Client: How can an antibody grip a site made of flat strands, rich in threonine and small hydrophobic residues, bordered by glycine- and tyrosine-bearing loops? The target is a DUF2642 domain-containing protein from Priestia.

Its sequence is: MFESFLAAELTKHIGTPVEVAMSDGLVEGIITSVTGNLLTILQTVGYGYGTTTTPLTISIPAINFVTFSPVA

The starting antibody Fv is: VH: QVQLQQSGAELVKPGASVKLSCTPSGFNIKERYIQWVKQRPEQGLEWIGRIFPYAGDTKYDPKFQGKATITADTSSNTAYLQLSSLTSEDTAVYYCASNRLTYDGFTGADYWGQGTTVTVSS VL: DIEMTQSPSSLGVSVGEKVTMSCKSSQNLLGSFRGRNSLAWYQQKPGQSPKLLIYWASTRFSGVPDRFTGTGSGTDFTLTISSVKAEDLAVYYCQQYLEAPRTFGAGTKLELK

This is the structural model for those sequences.
């Protein structure tokens, strides 16, 4: 399944900033865990030094695509 | 206000190991990346690696693989750098530094500890 | 690894002079997400820890005097001090943080005459 490949790829990028596209919008955050078909990120909101973080759990089947930041 | 307090100077023998600590005040380490930087006497800065304490994820410069181990204990709000099999090449000041969790890259290393001097004597 | 090259290695100036120093990267530092250059400048005074001056190539960190200006994009970056003060005696480092390992330049030492 495409979802199985995506879950494996997301797991390789724990600790990495990611952009997650879903049908109802785009969220940005840092990957914290992948468990089964659930992705958990620290969603980043704001800009620069005003950025705050909020845990967010995303259903992997609901993801259209992801973009990984190369920032380590 | 915001400070990263590092452990005291170390005088150690070749072949030993040392574990340095870095304890921030003014923020929880789960809110940041914590990185470590080496500076040998009268030399430039070398990036060792960093930890993402929230998830425990680490990245290292390949040159420090096997030499350095970065850990964090979120219950004590402290990050650690362990250096193994010490040689004279490890004599340096070791800094910890923090950077913000941001989507579009880092804002640079905004806060630095005071540094810990490690001296490896023969 | 991304190699960072700073020049000159040292620079002698008088108080009140304008100075520029160069930092060049072996790879383009312009990030694909938001169009930010993943480049920072640090000041390290003798016996002190480094301090962040500039991030994203051109954004001053809080509390940094406006005589410090970062410019450039891609692979070619410049730090300018518009009117040097005696307290600016330091080594200045650039650093890329586009990818691990986050490499530093060798530094430019600013000496007052």
């Amino acid at each position: 399944m495409f979802e199985s490949f995506l879950a494996a790829e997301l797991t390789k990028h724990i600790g990495t900033p990611v952009e997650v596209a879903m049908s109802d919008g785009l969220v940005e955050g840092i990957i914290t865990s992948v468990t089964g078909n659930l992705l958990t990120i620290l969603q980043t909101v704001g800009y620069g030094y005003g950025t705050t973080t909020t845990p967010l759990t995303i259903s992997i089947p609901a993801i259209n695509f992801v973009t990984f930041s190369p920032v380590a | 206000q915001v400070q990263l307090q590092q452990s005291g100077a170390e005088l150690v023998k070749p072949g030993a190991s040392v574990k340095l600590s870095c304890t921030p005040s003014g923020f929880n380490i789960k809110e940041r990346y914590i990185q470590w930087v080496k500076q040998r006497p009268e030399q430039g800065l070398e990036w060792i690696g960093r930890i993402f304490p929230y998830a425990g994820d680490t990245k290292y410069d390949p040159k420090f693989q096997g030499k350095a181990t970065i850990t964090a204990d979120t219950s004590s709000n402290t990050a650690y750098l362990q250096l193994s099999s010490l040689t004279s090449e490890d004599t340096a000041v070791y800094y910890c530094a923090s950077n913000r969790l941001t989507y579009d890259g880092f804002t640079g290393a905004d806060y630095w500890g005071q540094g810990t001097t490690v001296t490896v004597s023969s | 690894d991304i190699e960072m090259t700073q020049s000159p290695s040292s620079l002698g100036v008088s108080v009140g002079e304008k100075v520029t120093m160069s930092c060049k990267s072996s790879q383009n530092l312009l990030g694909s997400f938001r169009g930010r250059n993943s480049l920072a400048w640090y000041q390290q005074k003798p016996g002190q820890s480094p301090k962040l001056l500039i991030y994203w190539a051109s954004t001053r960190f809080s509390g940094v005097p406006d005589r410090f200006t970062g410019t450039g994009s891609g692979t070619d970056f410049t730090l300018t001090i518009s009117s040097v003060k005696a307290e600016d005696l330091a080594v200045y480092y650039c650093q890329q943080y586009l990818e691990a390992p986050r490499t530093f330049g060798a530094g430019t030492k600013l000496e007052l005459k």

Consultant: Such a surface offers little charge, so a binder must match its shape and satisfy the polar groups it buries. Every structure here is a computed model, and every outcome a prediction drawn from it. Numbering is sequential along each chain; H: and L: mark the antibody's heavy and light chains, and unprefixed residues are the target's.

Client: In CDR-H2, H:Phe52 rests on Gly15 and Ile30. What does H:Phe52→Trp do?

Consultant: It ranks worse than the start, and the model cannot place it reliably. The larger indole may not fit against these strands.

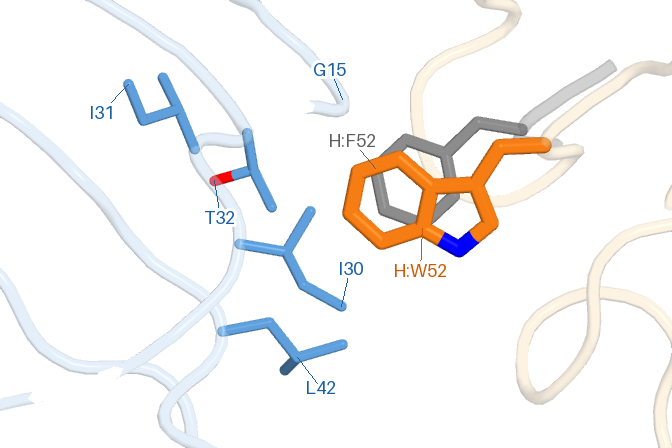
H:Phe52→Trp near Gly15 and Ile30, with the old side chain gray, the new one orange and target residues blue. These views use one predicted model apiece and draw its polar contacts as dashes; the text counts only contacts that most of the models share.

Client: H:Asp110, in CDR-H3, lies against Tyr49. What about H:Asp110→Arg?

Consultant: That design ranks far worse, with no dependable pose. A long, positive side chain may disturb the base of the loop beside Tyr49.

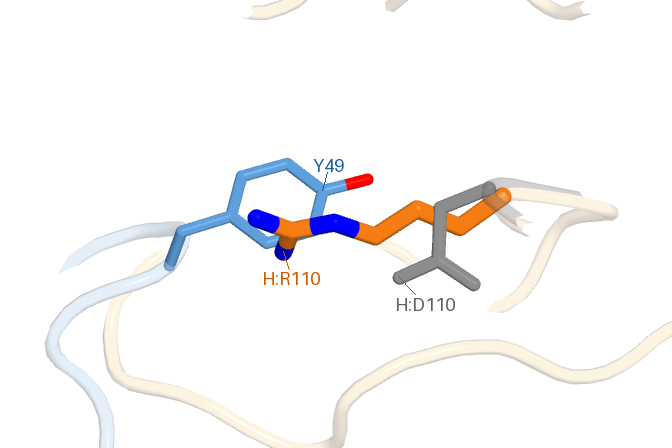
H:Asp110→Arg beside Tyr49, overlaid on the earlier design's pose.

Client: In the same loop, H:Arg100 touches Tyr49 and hydrogen-bonds to the Thr51 backbone. And H:Arg100→Pro?

Consultant: It ranks better and becomes the best design so far. Proline gives up the Thr51 bond but stays against Tyr49, which gains a hydrogen bond from the H:Gly108 backbone and a contact with L:Leu52. H:Tyr33 loses Ile30, and H:Asp57 loses Gly15. Proline probably stiffens the loop in a shape that cradles the tyrosine.

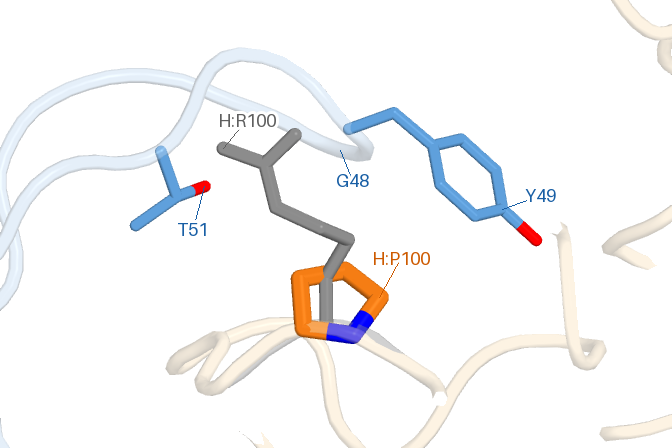
H:Arg100→Pro with Gly48, Tyr49 and Thr51.

Client: With that proline in place, how does H:Asp110→Tyr fare, where aspartate touches Tyr49?

Consultant: Far worse is how it ranks, and its placement is uncertain. Since arginine and tyrosine both fare badly, this position seems to need aspartate's small size, its charge, or both.

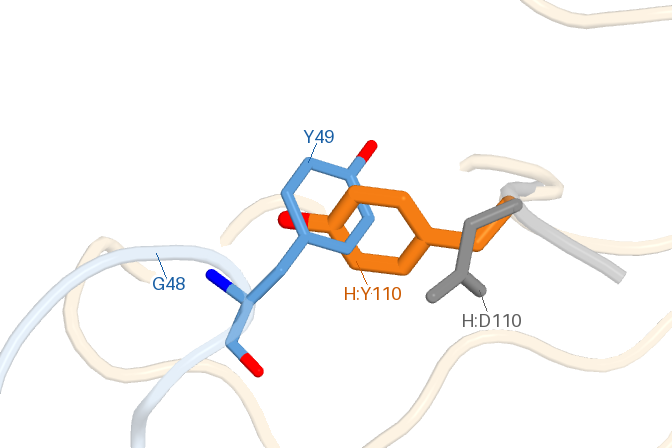
H:Asp110→Tyr near Gly48 and Tyr49, overlaid on the earlier design's pose.

Client: H:Gly105, also in CDR-H3, only grazes Pro17 and Ser69. What comes of H:Gly105→Asn?

Consultant: The design ranks worse. Asparagine finds no lasting partner; H:Thr107 gains Gly48, while H:Lys59 loses Val71. The loop may need glycine's flexibility or lack of bulk.

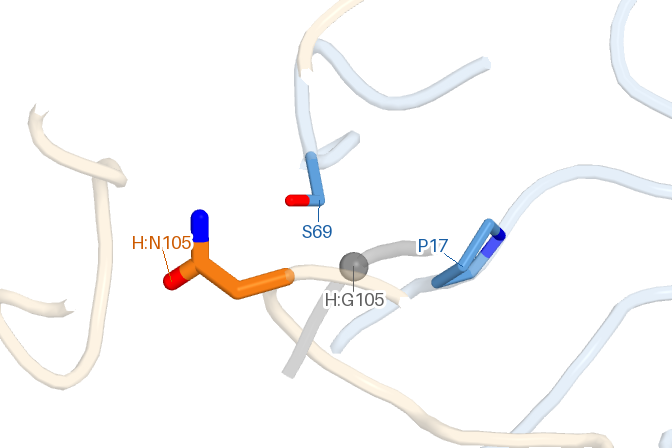
H:Gly105→Asn near Pro17 and Ser69.

Client: The framework residue L:Tyr55 leans on Tyr49. What happens with L:Tyr55→Phe?

Consultant: The ranking hardly moves, so tyrosine stays. Phenylalanine makes the same contact, suggesting that the hydroxyl adds little.

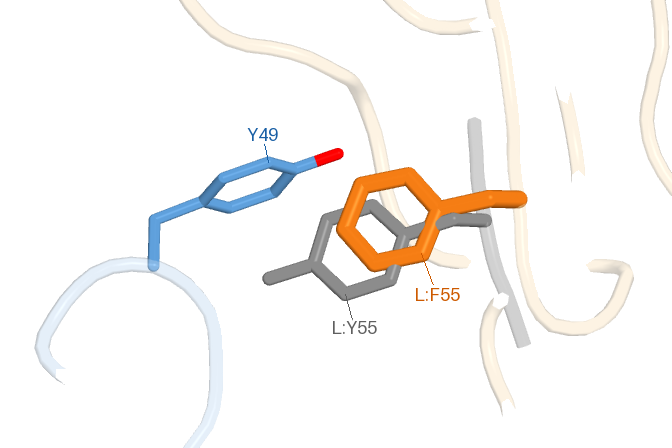
L:Tyr55→Phe beside Tyr49.

Client: In CDR-L3, L:Arg102 hydrogen-bonds to the backbone of Ala72, the last target residue shown. And L:Arg102→Lys?

Consultant: It ranks about the same and is not kept. Lysine touches Ala72 without the hydrogen bond, and H:Tyr103 loses its bond to Glu19. Neither bond looks essential here.

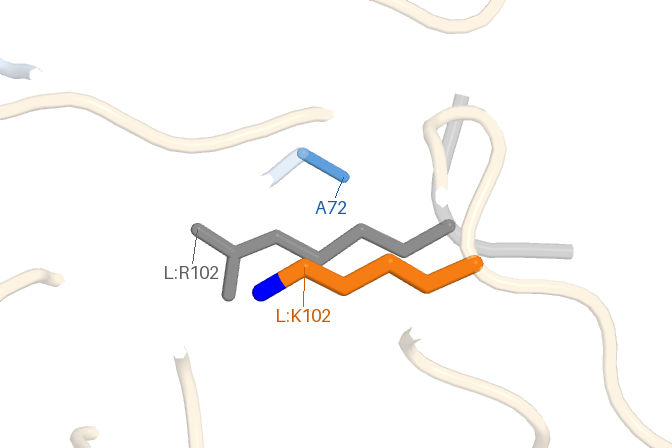
L:Arg102→Lys beside Ala72.

Client: H:Asp57, in CDR-H2, sits against Ile14. How does H:Asp57→Leu compare?

Consultant: This substitution ranks worse. Leucine still meets Ile14, but H:Ala55 leaves Thr32 and the bond from H:Tyr103 to Glu19 disappears. A hydrophobic neighbor does not guarantee that a hydrophobic residue helps; aspartate may support the loop's shape or suit a partly exposed spot.

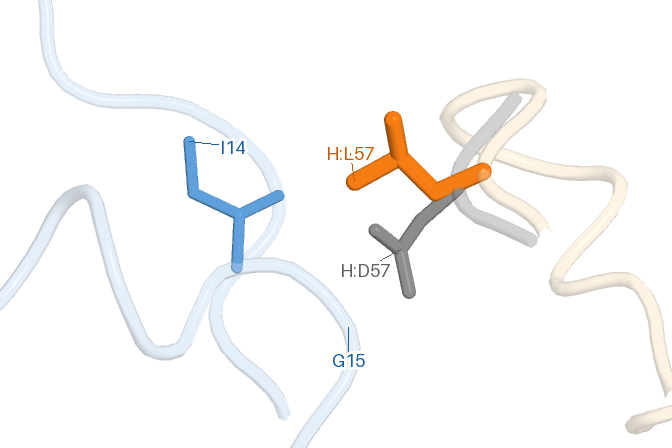
H:Asp57→Leu with Ile14 and Gly15.

Client: H:Arg50, in that same loop, hydrogen-bonds to the Ala72 backbone. What does H:Arg50→Met give?

Consultant: It gives a design that ranks worse. Methionine makes no consistent target contact, and H:Lys59 loses Val71. The target's end probably benefits from a positive hydrogen-bond donor here, which methionine cannot supply.

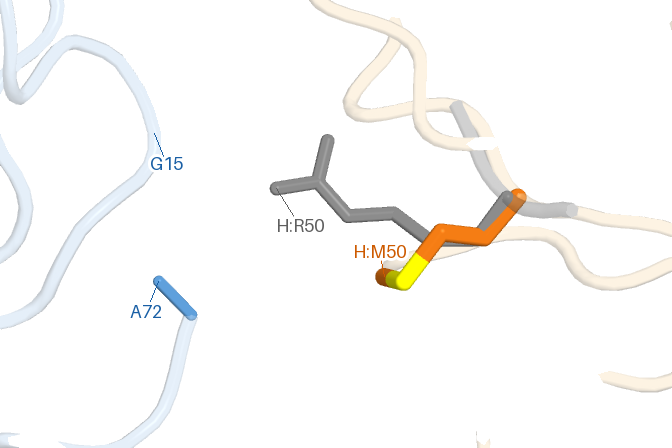
H:Arg50→Met near Gly15 and Ala72.

Client: Back at L:Arg102 and its bond to Ala72, what about L:Arg102→Val?

Consultant: The two rank about level, and arginine remains. Valine has no steady hold on the target, and H:Lys59 loses Val71. Even the positive charge appears dispensable at this position.

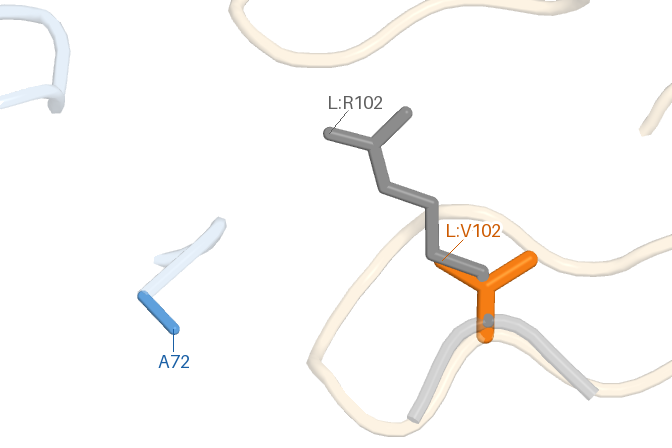
L:Arg102→Val near Ala72.

Client: L:Ser32, in CDR-L1, has no regular contact with the target. And L:Ser32→Asn?

Consultant: That ranks better and is carried forward with the proline. Asparagine just brushes Phe68 and Pro70, while H:Tyr103 loses Val18. Its longer polar side chain may reach backbone that serine cannot, though such light contacts explain little by themselves.

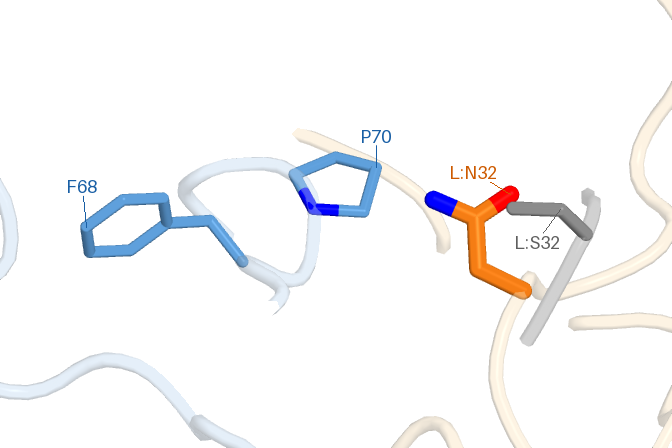
L:Ser32→Asn with Phe68 and Pro70.

Client: L:Tyr97, in CDR-L3, is only just in contact with Ala72. What follows from L:Tyr97→Ser?

Consultant: The design ranks better and is now the best design so far. Backbone-to-backbone hydrogen bonds form between L:Ser97 and Ala72 and between L:Leu98 and Val71, and the H:Thr107 backbone bonds to Tyr49. H:Phe106 loses Pro17 and Ala72, and H:Lys59 loses Val71. Removing the ring probably lets the target's tail settle along CDR-L3.

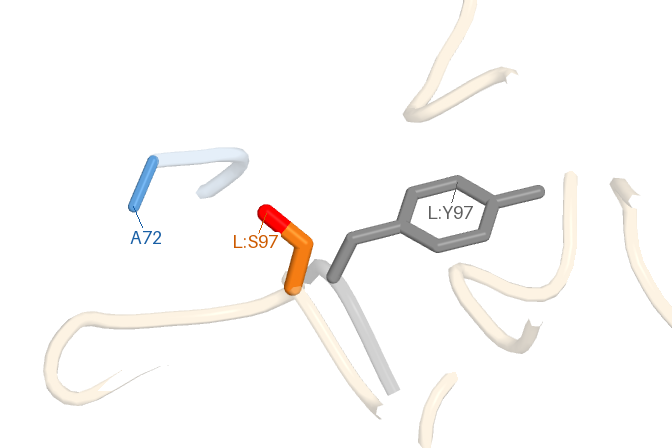
L:Tyr97→Ser beside Ala72.

Client: L:Ser38, in CDR-L1, skims Val71. How does L:Ser38→Tyr do?

Consultant: It ranks worse than the best design so far. Tyrosine reaches Pro70, and H:Thr102 touches and hydrogen-bonds to Thr51, but H:Thr102 and H:Thr107 lose Gly48, and H:Tyr103 loses Thr44. The added bulk may shift CDR-H3 out of its seat.

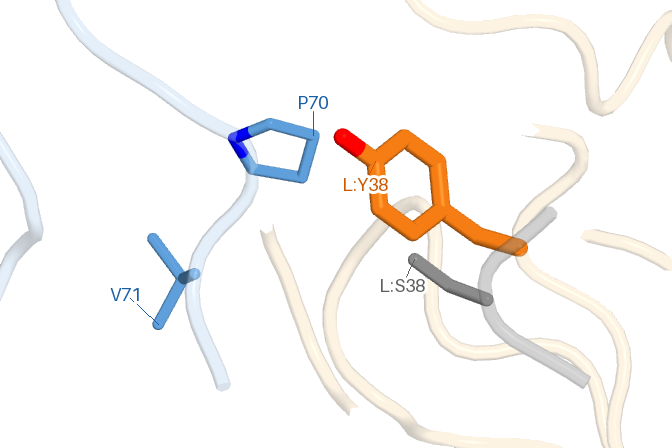
L:Ser38→Tyr with Pro70 and Val71.

Client: L:Arg102 now both touches Ala72 and bonds to its backbone. What of L:Arg102→Pro?

Consultant: Here the design ranks worse. Proline keeps no stable target contact. H:Tyr103 trades Glu19 and Thr44 for Pro17 and Val18, H:Thr102 loses Gly48, and L:Phe33 gains Pro70. Valine was tolerated without touching the target, so proline's backbone constraint may be responsible, although valine was tried before the two light-chain substitutions.

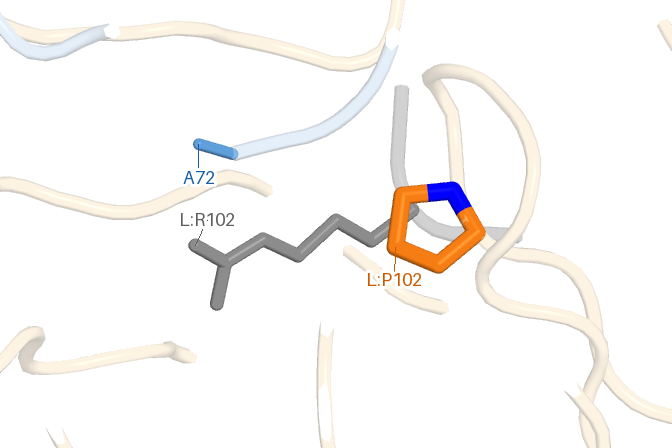
L:Arg102→Pro near Ala72.

Client: L:Phe61, in CDR-L2, is another neighbor of Tyr49. And L:Phe61→Trp?

Consultant: Tryptophan ranks worse. It still touches Tyr49, but the backbone bond between L:Ser97 and Ala72 is lost. The larger ring may nudge the whole target, loosening its tail.

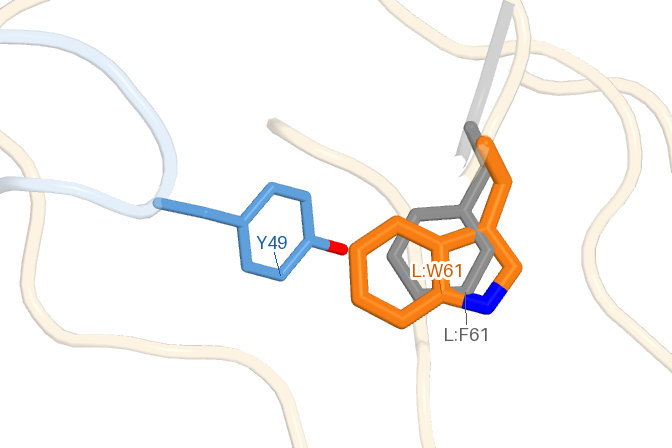
L:Phe61→Trp beside Tyr49.

Client: H:Tyr54, in CDR-H2, covers Thr32 and Leu42. What does H:Tyr54→Asp do?

Consultant: The result ranks worse. Aspartate scarcely reaches either residue, H:Leu101 loses Ile30, and H:Tyr103 loses Thr44. A short, charged group is probably a poor cover for this largely nonpolar patch.

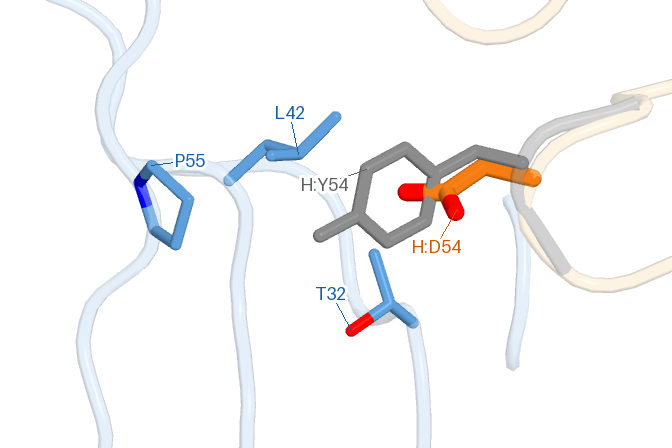
H:Tyr54→Asp with Thr32, Leu42 and Pro55.

Client: L:Phe33, in CDR-L1, lies across Thr67 and Ser69. How about L:Phe33→Ile?

Consultant: The ranking is essentially unchanged, so phenylalanine stays. Isoleucine retains only Ser69. H:Tyr103 gains Pro17 and Val18 but loses its Glu19 bond, and H:Thr107 gains a hydrogen bond to Tyr49. An aromatic ring seems optional here.

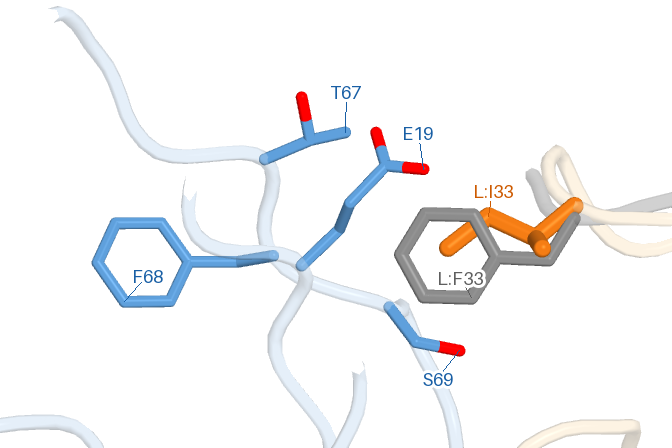
L:Phe33→Ile with Glu19, Thr67, Phe68 and Ser69.

Client: Which design is best overall?

Consultant: The one carrying H:Arg100→Pro/L:Ser32→Asn/L:Tyr97→Ser. It ranks far better than the start, and its interface is predicted with confidence.

Its sequence is: VH: QVQLQQSGAELVKPGASVKLSCTPSGFNIKERYIQWVKQRPEQGLEWIGRIFPYAGDTKYDPKFQGKATITADTSSNTAYLQLSSLTSEDTAVYYCASNPLTYDGFTGADYWGQGTTVTVSS VL: DIEMTQSPSSLGVSVGEKVTMSCKSSQNLLGNFRGRNSLAWYQQKPGQSPKLLIYWASTRFSGVPDRFTGTGSGTDFTLTISSVKAEDLAVYYCQQSLEAPRTFGAGTKLELK

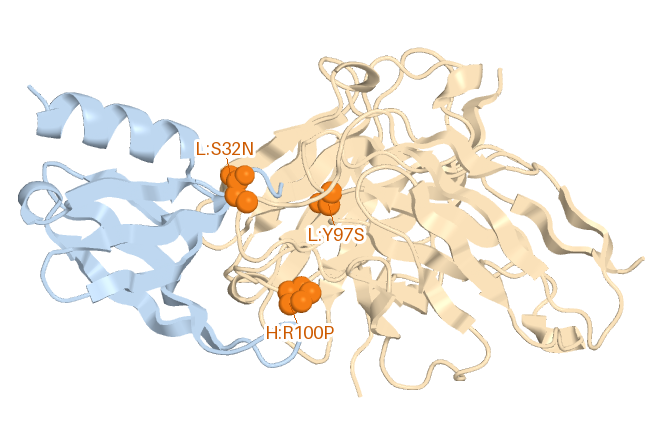
The final complex, with the target pale blue, the binder pale orange and the side chains that differ from the start as orange spheres.

Client: So what does this target want from a binder?

Consultant: The predictions favor holding it in three places. Tyr49 is enclosed by H:Pro100, H:Thr107, H:Asp110, L:Tyr55 and L:Phe61, with hydrogen bonds from the CDR-H3 backbone. Proline suits H:100, aspartate suits H:110, and either tyrosine or phenylalanine serves at L:55.

On the strands, the patch of Gly15, Ile30, Thr32 and Leu42 is covered by the rings of H:Tyr33, H:Phe52 and H:Tyr54, helped by H:Leu101, while H:Tyr103 reaches Glu19, Glu28 and Thr44.

Along the tail, from Phe68 to Ala72, the models favor hydrogen bonds to the target's backbone. A small residue at L:97 appears to let CDR-L3 pair with it, and in the final model L:Asn32 bonds to the Phe68 backbone and touches Pro70. H:Arg50 is preferred to methionine, although its Ala72 bond is not evident in that model. L:102 and L:33 allow some variety.

The predictions disfavor added bulk at H:52, H:110, L:38 and L:61, asparagine in place of H:Gly105, aspartate at H:54, leucine at H:57 and proline at L:102. Overall, they favor a close fit and backbone hydrogen bonds over larger side chains.